The target was a tetratricopeptide repeat-containing protein from Gammaproteobacteria.

Target sequence: MATSKRVLGTEHPNTLANLNNLAGLYQAQGRYGEAEPLYQSILASRERVLGAEHPDTLLSLNNLAGLYYTQDRYSEAEPLFQRALAVSKRVLGDEHPYTIASLSGLAELYRKQEL

Starting minibinder: MKKYEKIVEELKKVFLKLKKDLKDIDSEEEVEKPFEELEELFEKFGFSEAAIKIALEALRNFFEELKEKRRKNR

This is the structural model for those sequences.
Amino acid sequence: MATSKRVLGTEHPNTLANLNNLAGLYQAQGRYGEAEPLYQSILASRERVLGAEHPDTLLSLNNLAGLYYTQDRYSEAEPLFQRALAVSKRVLGDEHPYTIASLSGLAELYRKQEL
Amino acid sequence: MKKYEKIVEELKKVFLKLKKDLKDIDSEEEVEKPFEELEELFEKFGFSEAAIKIALEALRNFFEELKEKRRKNR
């Protein structure tokens, strides 16, 4: 079987998707310190390769924000949710699941801070 | 405080548009089925379990508040 990989192997879409699943698994196990660098790397790669407004980039913003939120790191989660919401509303529309996810994330974040 | 109020108003508008297709807002079955479908979509898109739980909890909390408000206004 002949396989050809480019210099950007760790930034290949299939690799990023696998890393996203791995990061989610780490987070589910409470291994936040292992999940965070993966989510950060995936976000950075998708931003550079796909652009800031690509749905996969928006997905990565929400996942990283969720990781920070779960750790009560609200000051770090908020700008990620805000960015994802603003772009999702403009590009995908108010009723798109991505828009709903970001909007809901901000709602919960602000609710927790009011308490 | 104004950030919180603004974002909650936006969530309220979205939820009211989604639920206007519901036949009976007081039925748990009518509400939970769309949430289960949304959860499946989030999983399919690759949202983390944490991101999904946050989103669904926000929507459920908001919906319960809307139900209580309607009951008191009737």

All structures and binding effects described here were computed, not measured.

## Variant 1: L18F+S48N+I54E

In the starting binder, the first baseline, L18 in helix 1 grazed target I100, loop residue S48 hydrogen-bonded through its backbone to target N63, and I54 in helix 4 rested on target G66, Y69 and E108. Predicted binding with L18F+S48N+I54E worsened sharply, and no reliable pose emerged. Placing a carboxylate near target E108 may have contributed, though no substitution was tested alone.

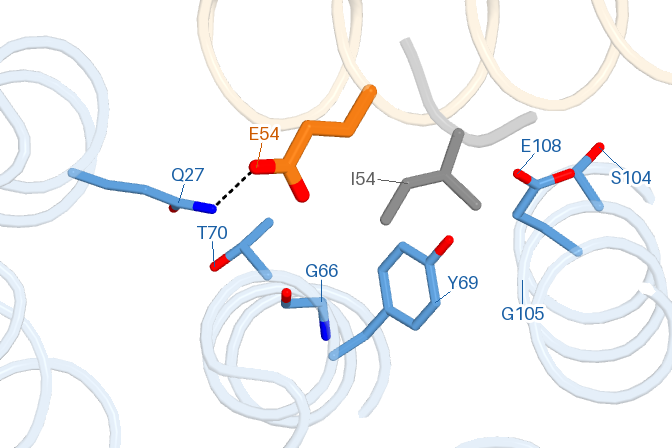
Binder I54E near target G66, Y69 and E108, with the old side chain gray, the new one orange and target residues blue. Each close-up shows one of several predicted models, with close polar atoms joined by dashes; the text goes by what most predictions agree on, which may be fewer bonds.

## Variant 2: L38W+G46V

Binder L38 in helix 3 skimmed target P97 and I100, while the loop backbone at G46 hydrogen-bonded to target N20 and N63. As a result of L38W+G46V, predicted affinity decreased. The tryptophan settled against target I100, but the valine kept only the bond to target N20, and binder F42 left target A101. Added bulk at either site may have shifted the fit.

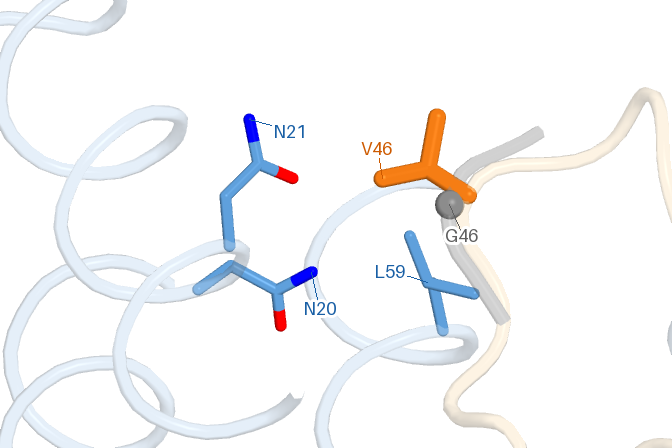
Binder G46V beside target N20, N21 and L59.

## Variant 3: L38S

Binder L38, at the edge of target P97 and I100, next changed alone. Due to L38S, the modelled interaction was undermined. Serine made no lasting target contact, suggesting that leucine's nonpolar bulk mattered, either at the interface or in supporting the binder's fold.

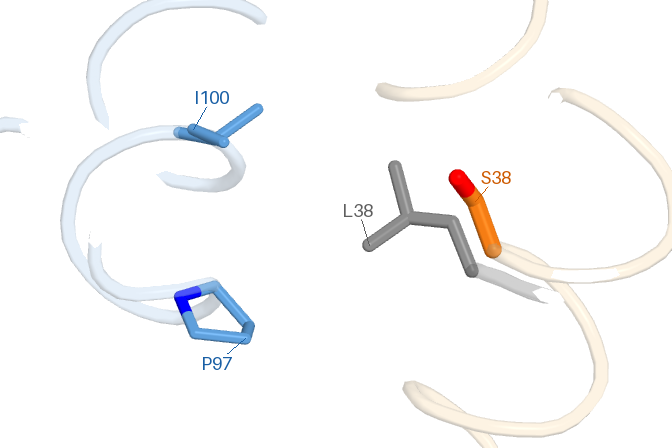
Binder L38S near target P97 and I100.

## Variant 4: L41K+F47N

Binder L41 in helix 3 leaned on target P97, and loop residue F47 sat among target L59, N62, Y98 and A101. L41K+F47N likely made a far poorer binder than the baseline. The complex could not be modelled with confidence, plausibly because polar side chains had replaced two that covered a largely hydrophobic patch.

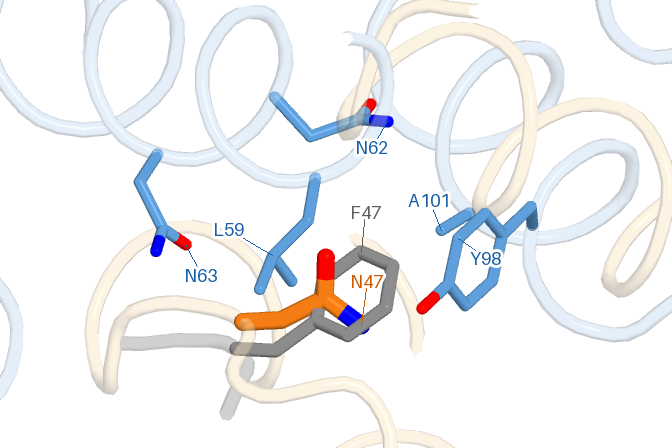
Binder F47N, overlaid on the earlier design's pose, near target L59, N62, Y98 and A101.

## Variant 5: L38M

Methionine replaced binder L38, which lightly touched target P97 and I100. Predicted affinity with L38M showed no real departure from the baseline. Methionine still brushed target I100 and, unlike serine, probably preserved enough of leucine's size and nonpolar character.

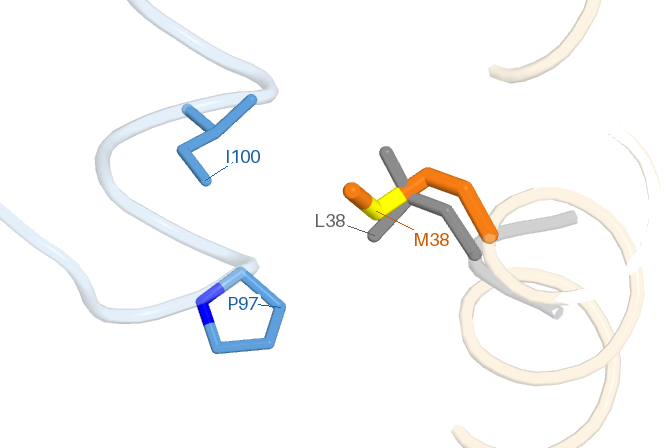
Binder L38M near target P97 and I100.

## Variant 6: L11I+E49L+I54L

Binder L11 in helix 1 lay against target L103. In helix 4, E49 grazed target A28 and I54 met target G66, Y69 and E108. Computed binding with L11I+E49L+I54L worsened. Binder I11 kept target L103, binder L49 had no stable partner, and binder L54 traded target G66 for F81 and G105. These contacts did not explain the decline.

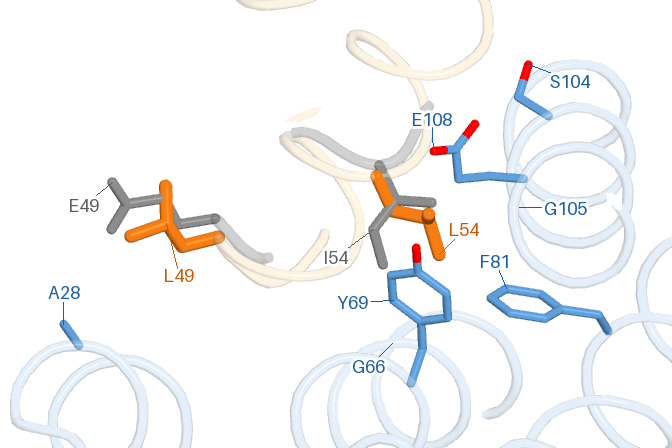
Binder I54L and E49L with target A28, Y69, F81 and E108.

## Variant 7: F47L+I54L

Leucine replaced both binder F47, on the patch around target L59 and Y98, and binder I54, beside target Y69. After F47L+I54L, predicted affinity held. Binder L47 retained the phenylalanine's partners, and L54 again reached target F81 and G105. An aromatic ring thus seemed unnecessary at position 47, although the two substitutions could have offset each other.

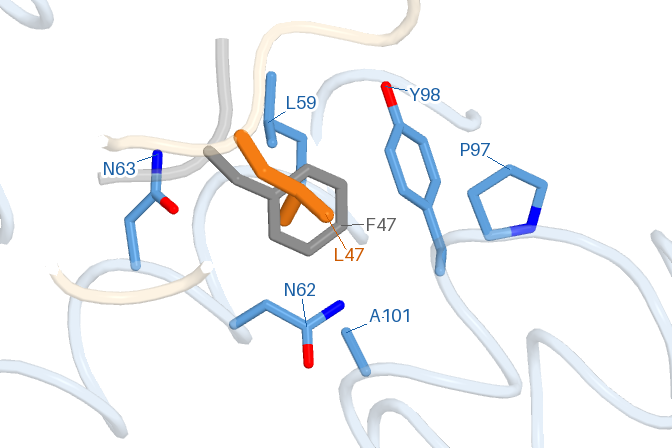
Binder F47L among target L59, N62, Y98 and A101.

## Variant 8: V14A

Binder V14 in helix 1 pressed against target I100. Due to V14A, the modelled interaction was reinforced, and this variant became the baseline. Alanine only skimmed target D94, E95, I100 and L103, but binder L18 now rested on target I100, and binder S48 gained a hydrogen bond to target N63. The smaller side chain may have let the surrounding interface seat better.

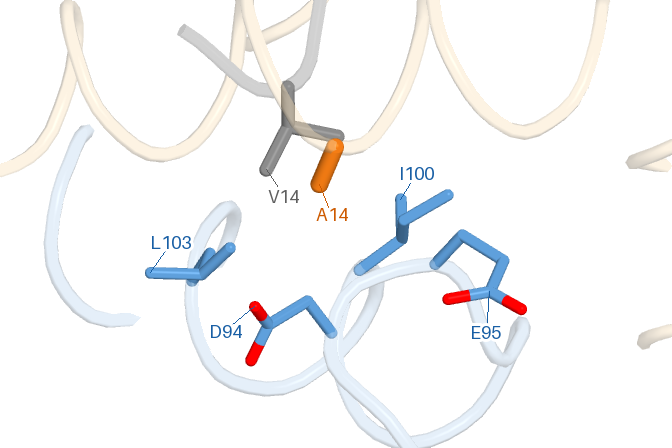
Binder V14A facing target D94, E95, I100 and L103.

## Variant 9: E49P

Binder E49, at the start of helix 4, had only a glancing contact with target A28. With E49P, the binder was likely on par with the baseline, which was retained. Proline met target G24, and binder A50 reached target G66. A helix's first turn often accommodates proline, which may explain the tolerance.

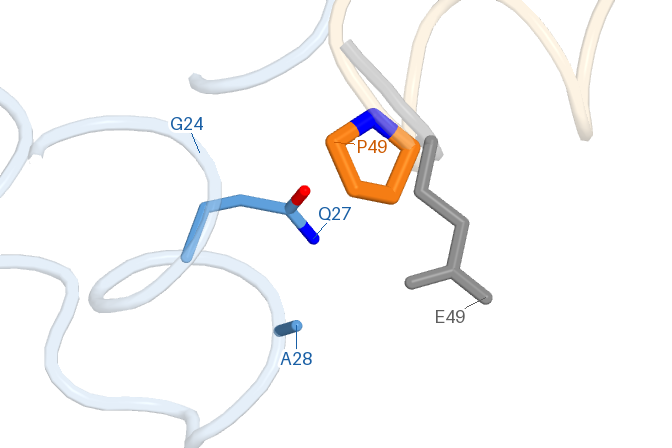
Binder E49P near target G24, Q27 and A28.

## Variant 10: A14M+F15Y+N61D

Binder A14 and F15 both brushed target I100, while N61 in helix 4 hydrogen-bonded to target E108. Predicted affinity with A14M+F15Y+N61D declined steeply from the baseline. Methionine contacted target D94, T99 and L103, tyrosine found no steady partner, and aspartate put a negative charge beside target E108. Both repulsion and renewed bulk at position 14 were plausible causes.

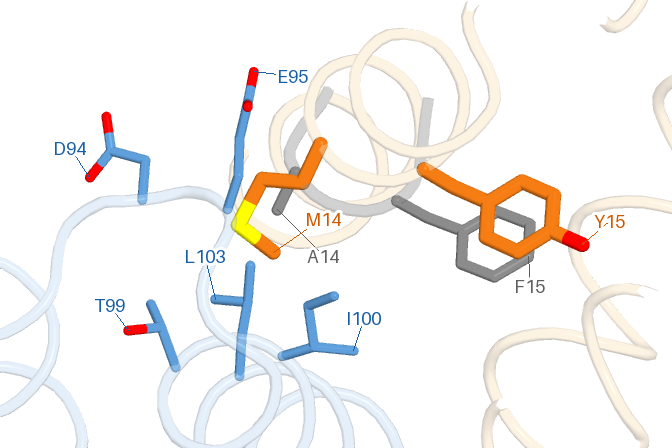
Binder A14M and F15Y near target D94, T99, I100 and L103.

## Variant 11: K2H+L11A+A51L

Near the binder's N-terminus, K2 grazed target E114. Binder L11 covered target I100 and L103, and A51 in helix 4 skimmed target N62 and N63. Predicted binding with K2H+L11A+A51L worsened. Histidine made no lasting contact, and alanine kept only target L103. Leucine engaged target F81 and N62, while binder F47 lost the latter. Thinner packing at position 11 or crowding at 51 could have been responsible.

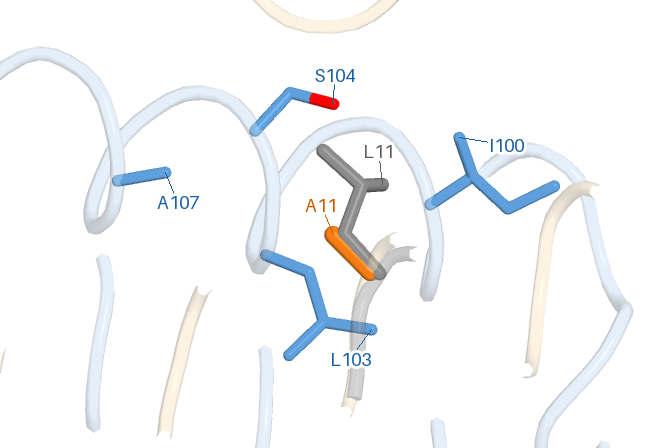
Binder L11A near target I100, L103, S104 and A107.

## Variant 12: E57N

Binder E57 in helix 4 lay against the similarly charged target E108. Following E57N, computed affinity held, and the substitution was not kept. Asparagine replaced the like-charge pairing with a hydrogen bond, perhaps gaining little because water already screened the repulsion.

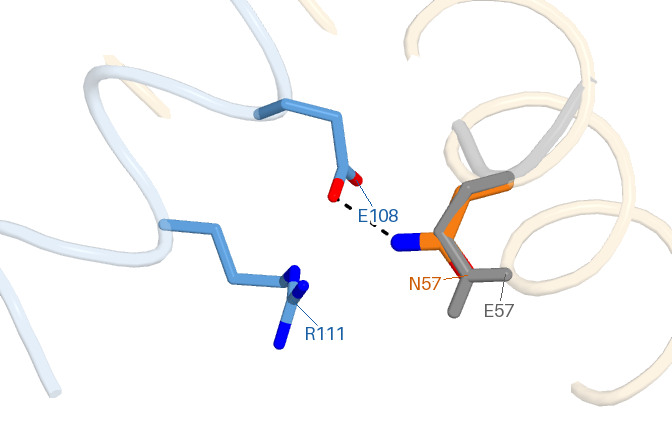
Binder E57N beside target E108 and R111.

## Variant 13: V8A+L11R

In binder helix 1, V8 lightly touched target A107, and L11 covered target I100 and L103. Due to V8A+L11R, the predicted interaction was severely undermined. Alanine lost contact, while arginine kept target L103 and formed a salt bridge with target E108. Binder A58 also left target S104. The bridge probably could not repay the cost of bringing a charge into a nonpolar site, although V8A may have contributed.

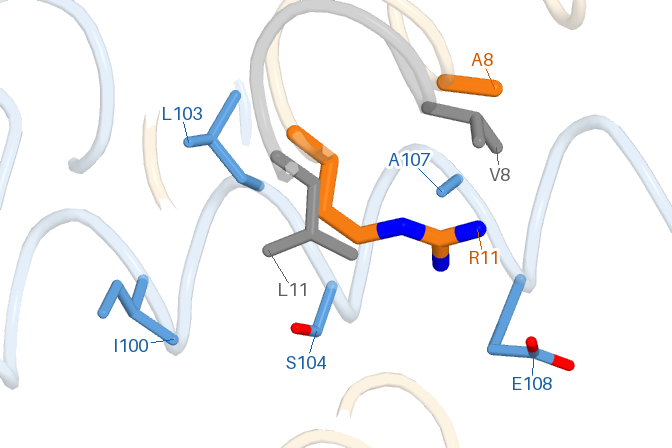
Binder L11R and V8A near target L103, A107 and E108.

## Variant 14: F47L+A51N+N61H

Binder F47 occupied the patch around target L59 and Y98, A51 brushed target N62 and N63, and N61 hydrogen-bonded to target E108. F47L+A51N+N61H likely made a better binder, and all three joined V14A in the baseline. Leucine added target P97, asparagine hydrogen-bonded to the backbone of target N62, and histidine bonded to both target E108 and R111. Since F47L had appeared in a neutral variant, the new polar contacts were the likelier source of the gain, but neither was isolated.

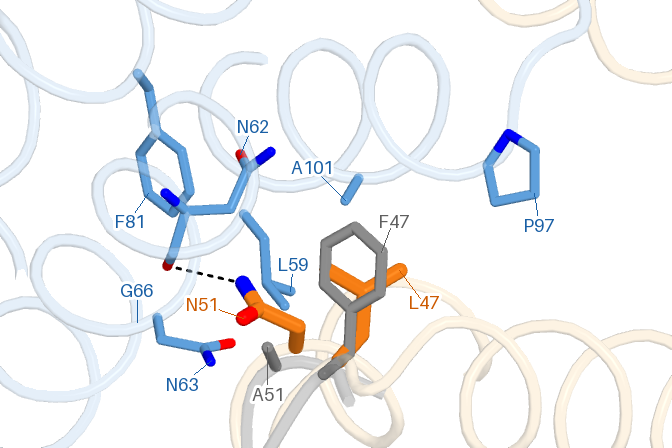
Binder F47L and A51N among target L59, N62, N63 and P97.

## Variant 15: K2S+A55G

Binder K2 now had no stable target contact, and A55 in helix 4 just reached target S104. Predicted affinity with K2S+A55G improved over the baseline, and both substitutions were carried forward. Serine grazed target E114, and glycine still skimmed target S104. Such faint contacts left the gain unexplained.

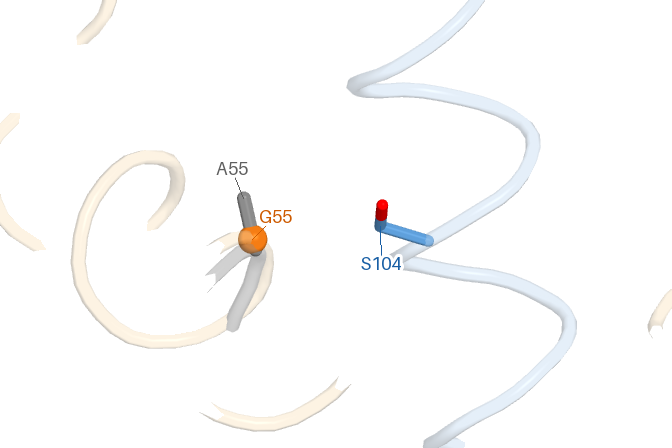
Binder A55G opposite target S104.

## Variant 16: L18I

Binder L18 in helix 1 rested on target I100. Predicted binding with L18I worsened. Isoleucine kept that contact and added target E95, but binder F15 lost its hold on target I100. Branching closer to the backbone may have disturbed their shared packing.

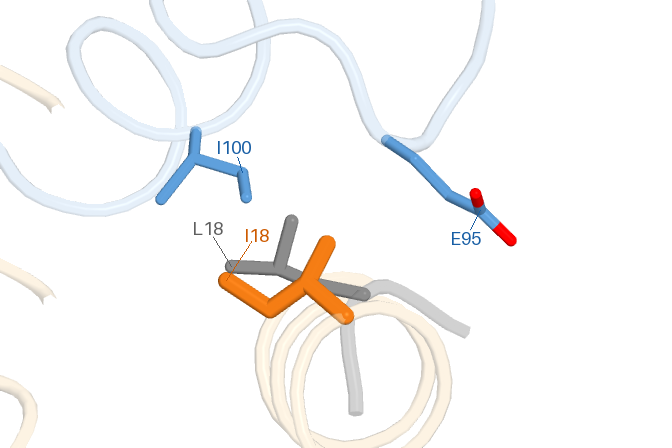
Binder L18I near target E95 and I100.

## The resulting design

The best design was variant 15, carrying K2S+V14A+F47L+A51N+A55G+N61H. It had a confidently modelled interface and was predicted to bind far better than the start.

Final sequence: MSKYEKIVEELKKAFLKLKKDLKDIDSEEEVEKPFEELEELFEKFGLSEANIKIGLEALRHFFEELKEKRRKNR

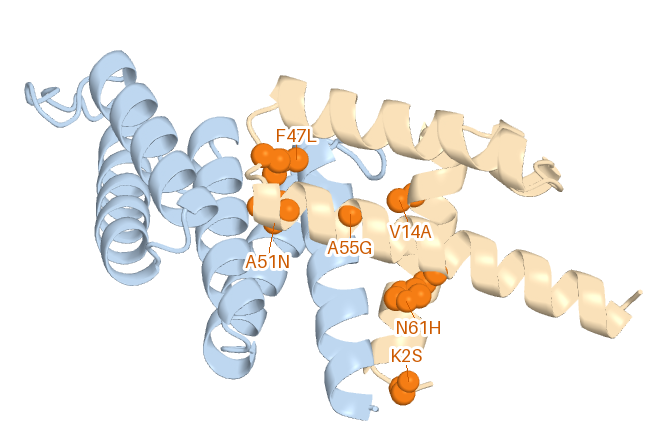
The final complex, with the target pale blue, the binder pale orange and side chains that differ from the start as orange spheres.

The predictions favored nonpolar coverage of the target's P97 to Y110 stretch. Binder Y4, I7, L11, F15 and L18 supplied it from helix 1, L41, F42 and F45 from helix 3, and I54 and A58 from helix 4. Binder position 47 accepted leucine or phenylalanine, 38 accepted leucine or methionine, and 14 did best as a small alanine.

Around that core, the favored design placed hydrogen-bonding side chains at binder 51, facing target N62 and N63, and at binder 61, facing target E108 and R111. Binder K3, E10 and K17 formed salt bridges with target E78, K89 and D94, respectively, though these were never varied.

The predictions disfavored serine at binder position 38 and isoleucine at 18. Less certainly, because the evidence came from combined substitutions, they argued against bulk at 14, charge at 11 or 41, a polar residue at 47, and acidic side chains at 54 or 61 near target E108.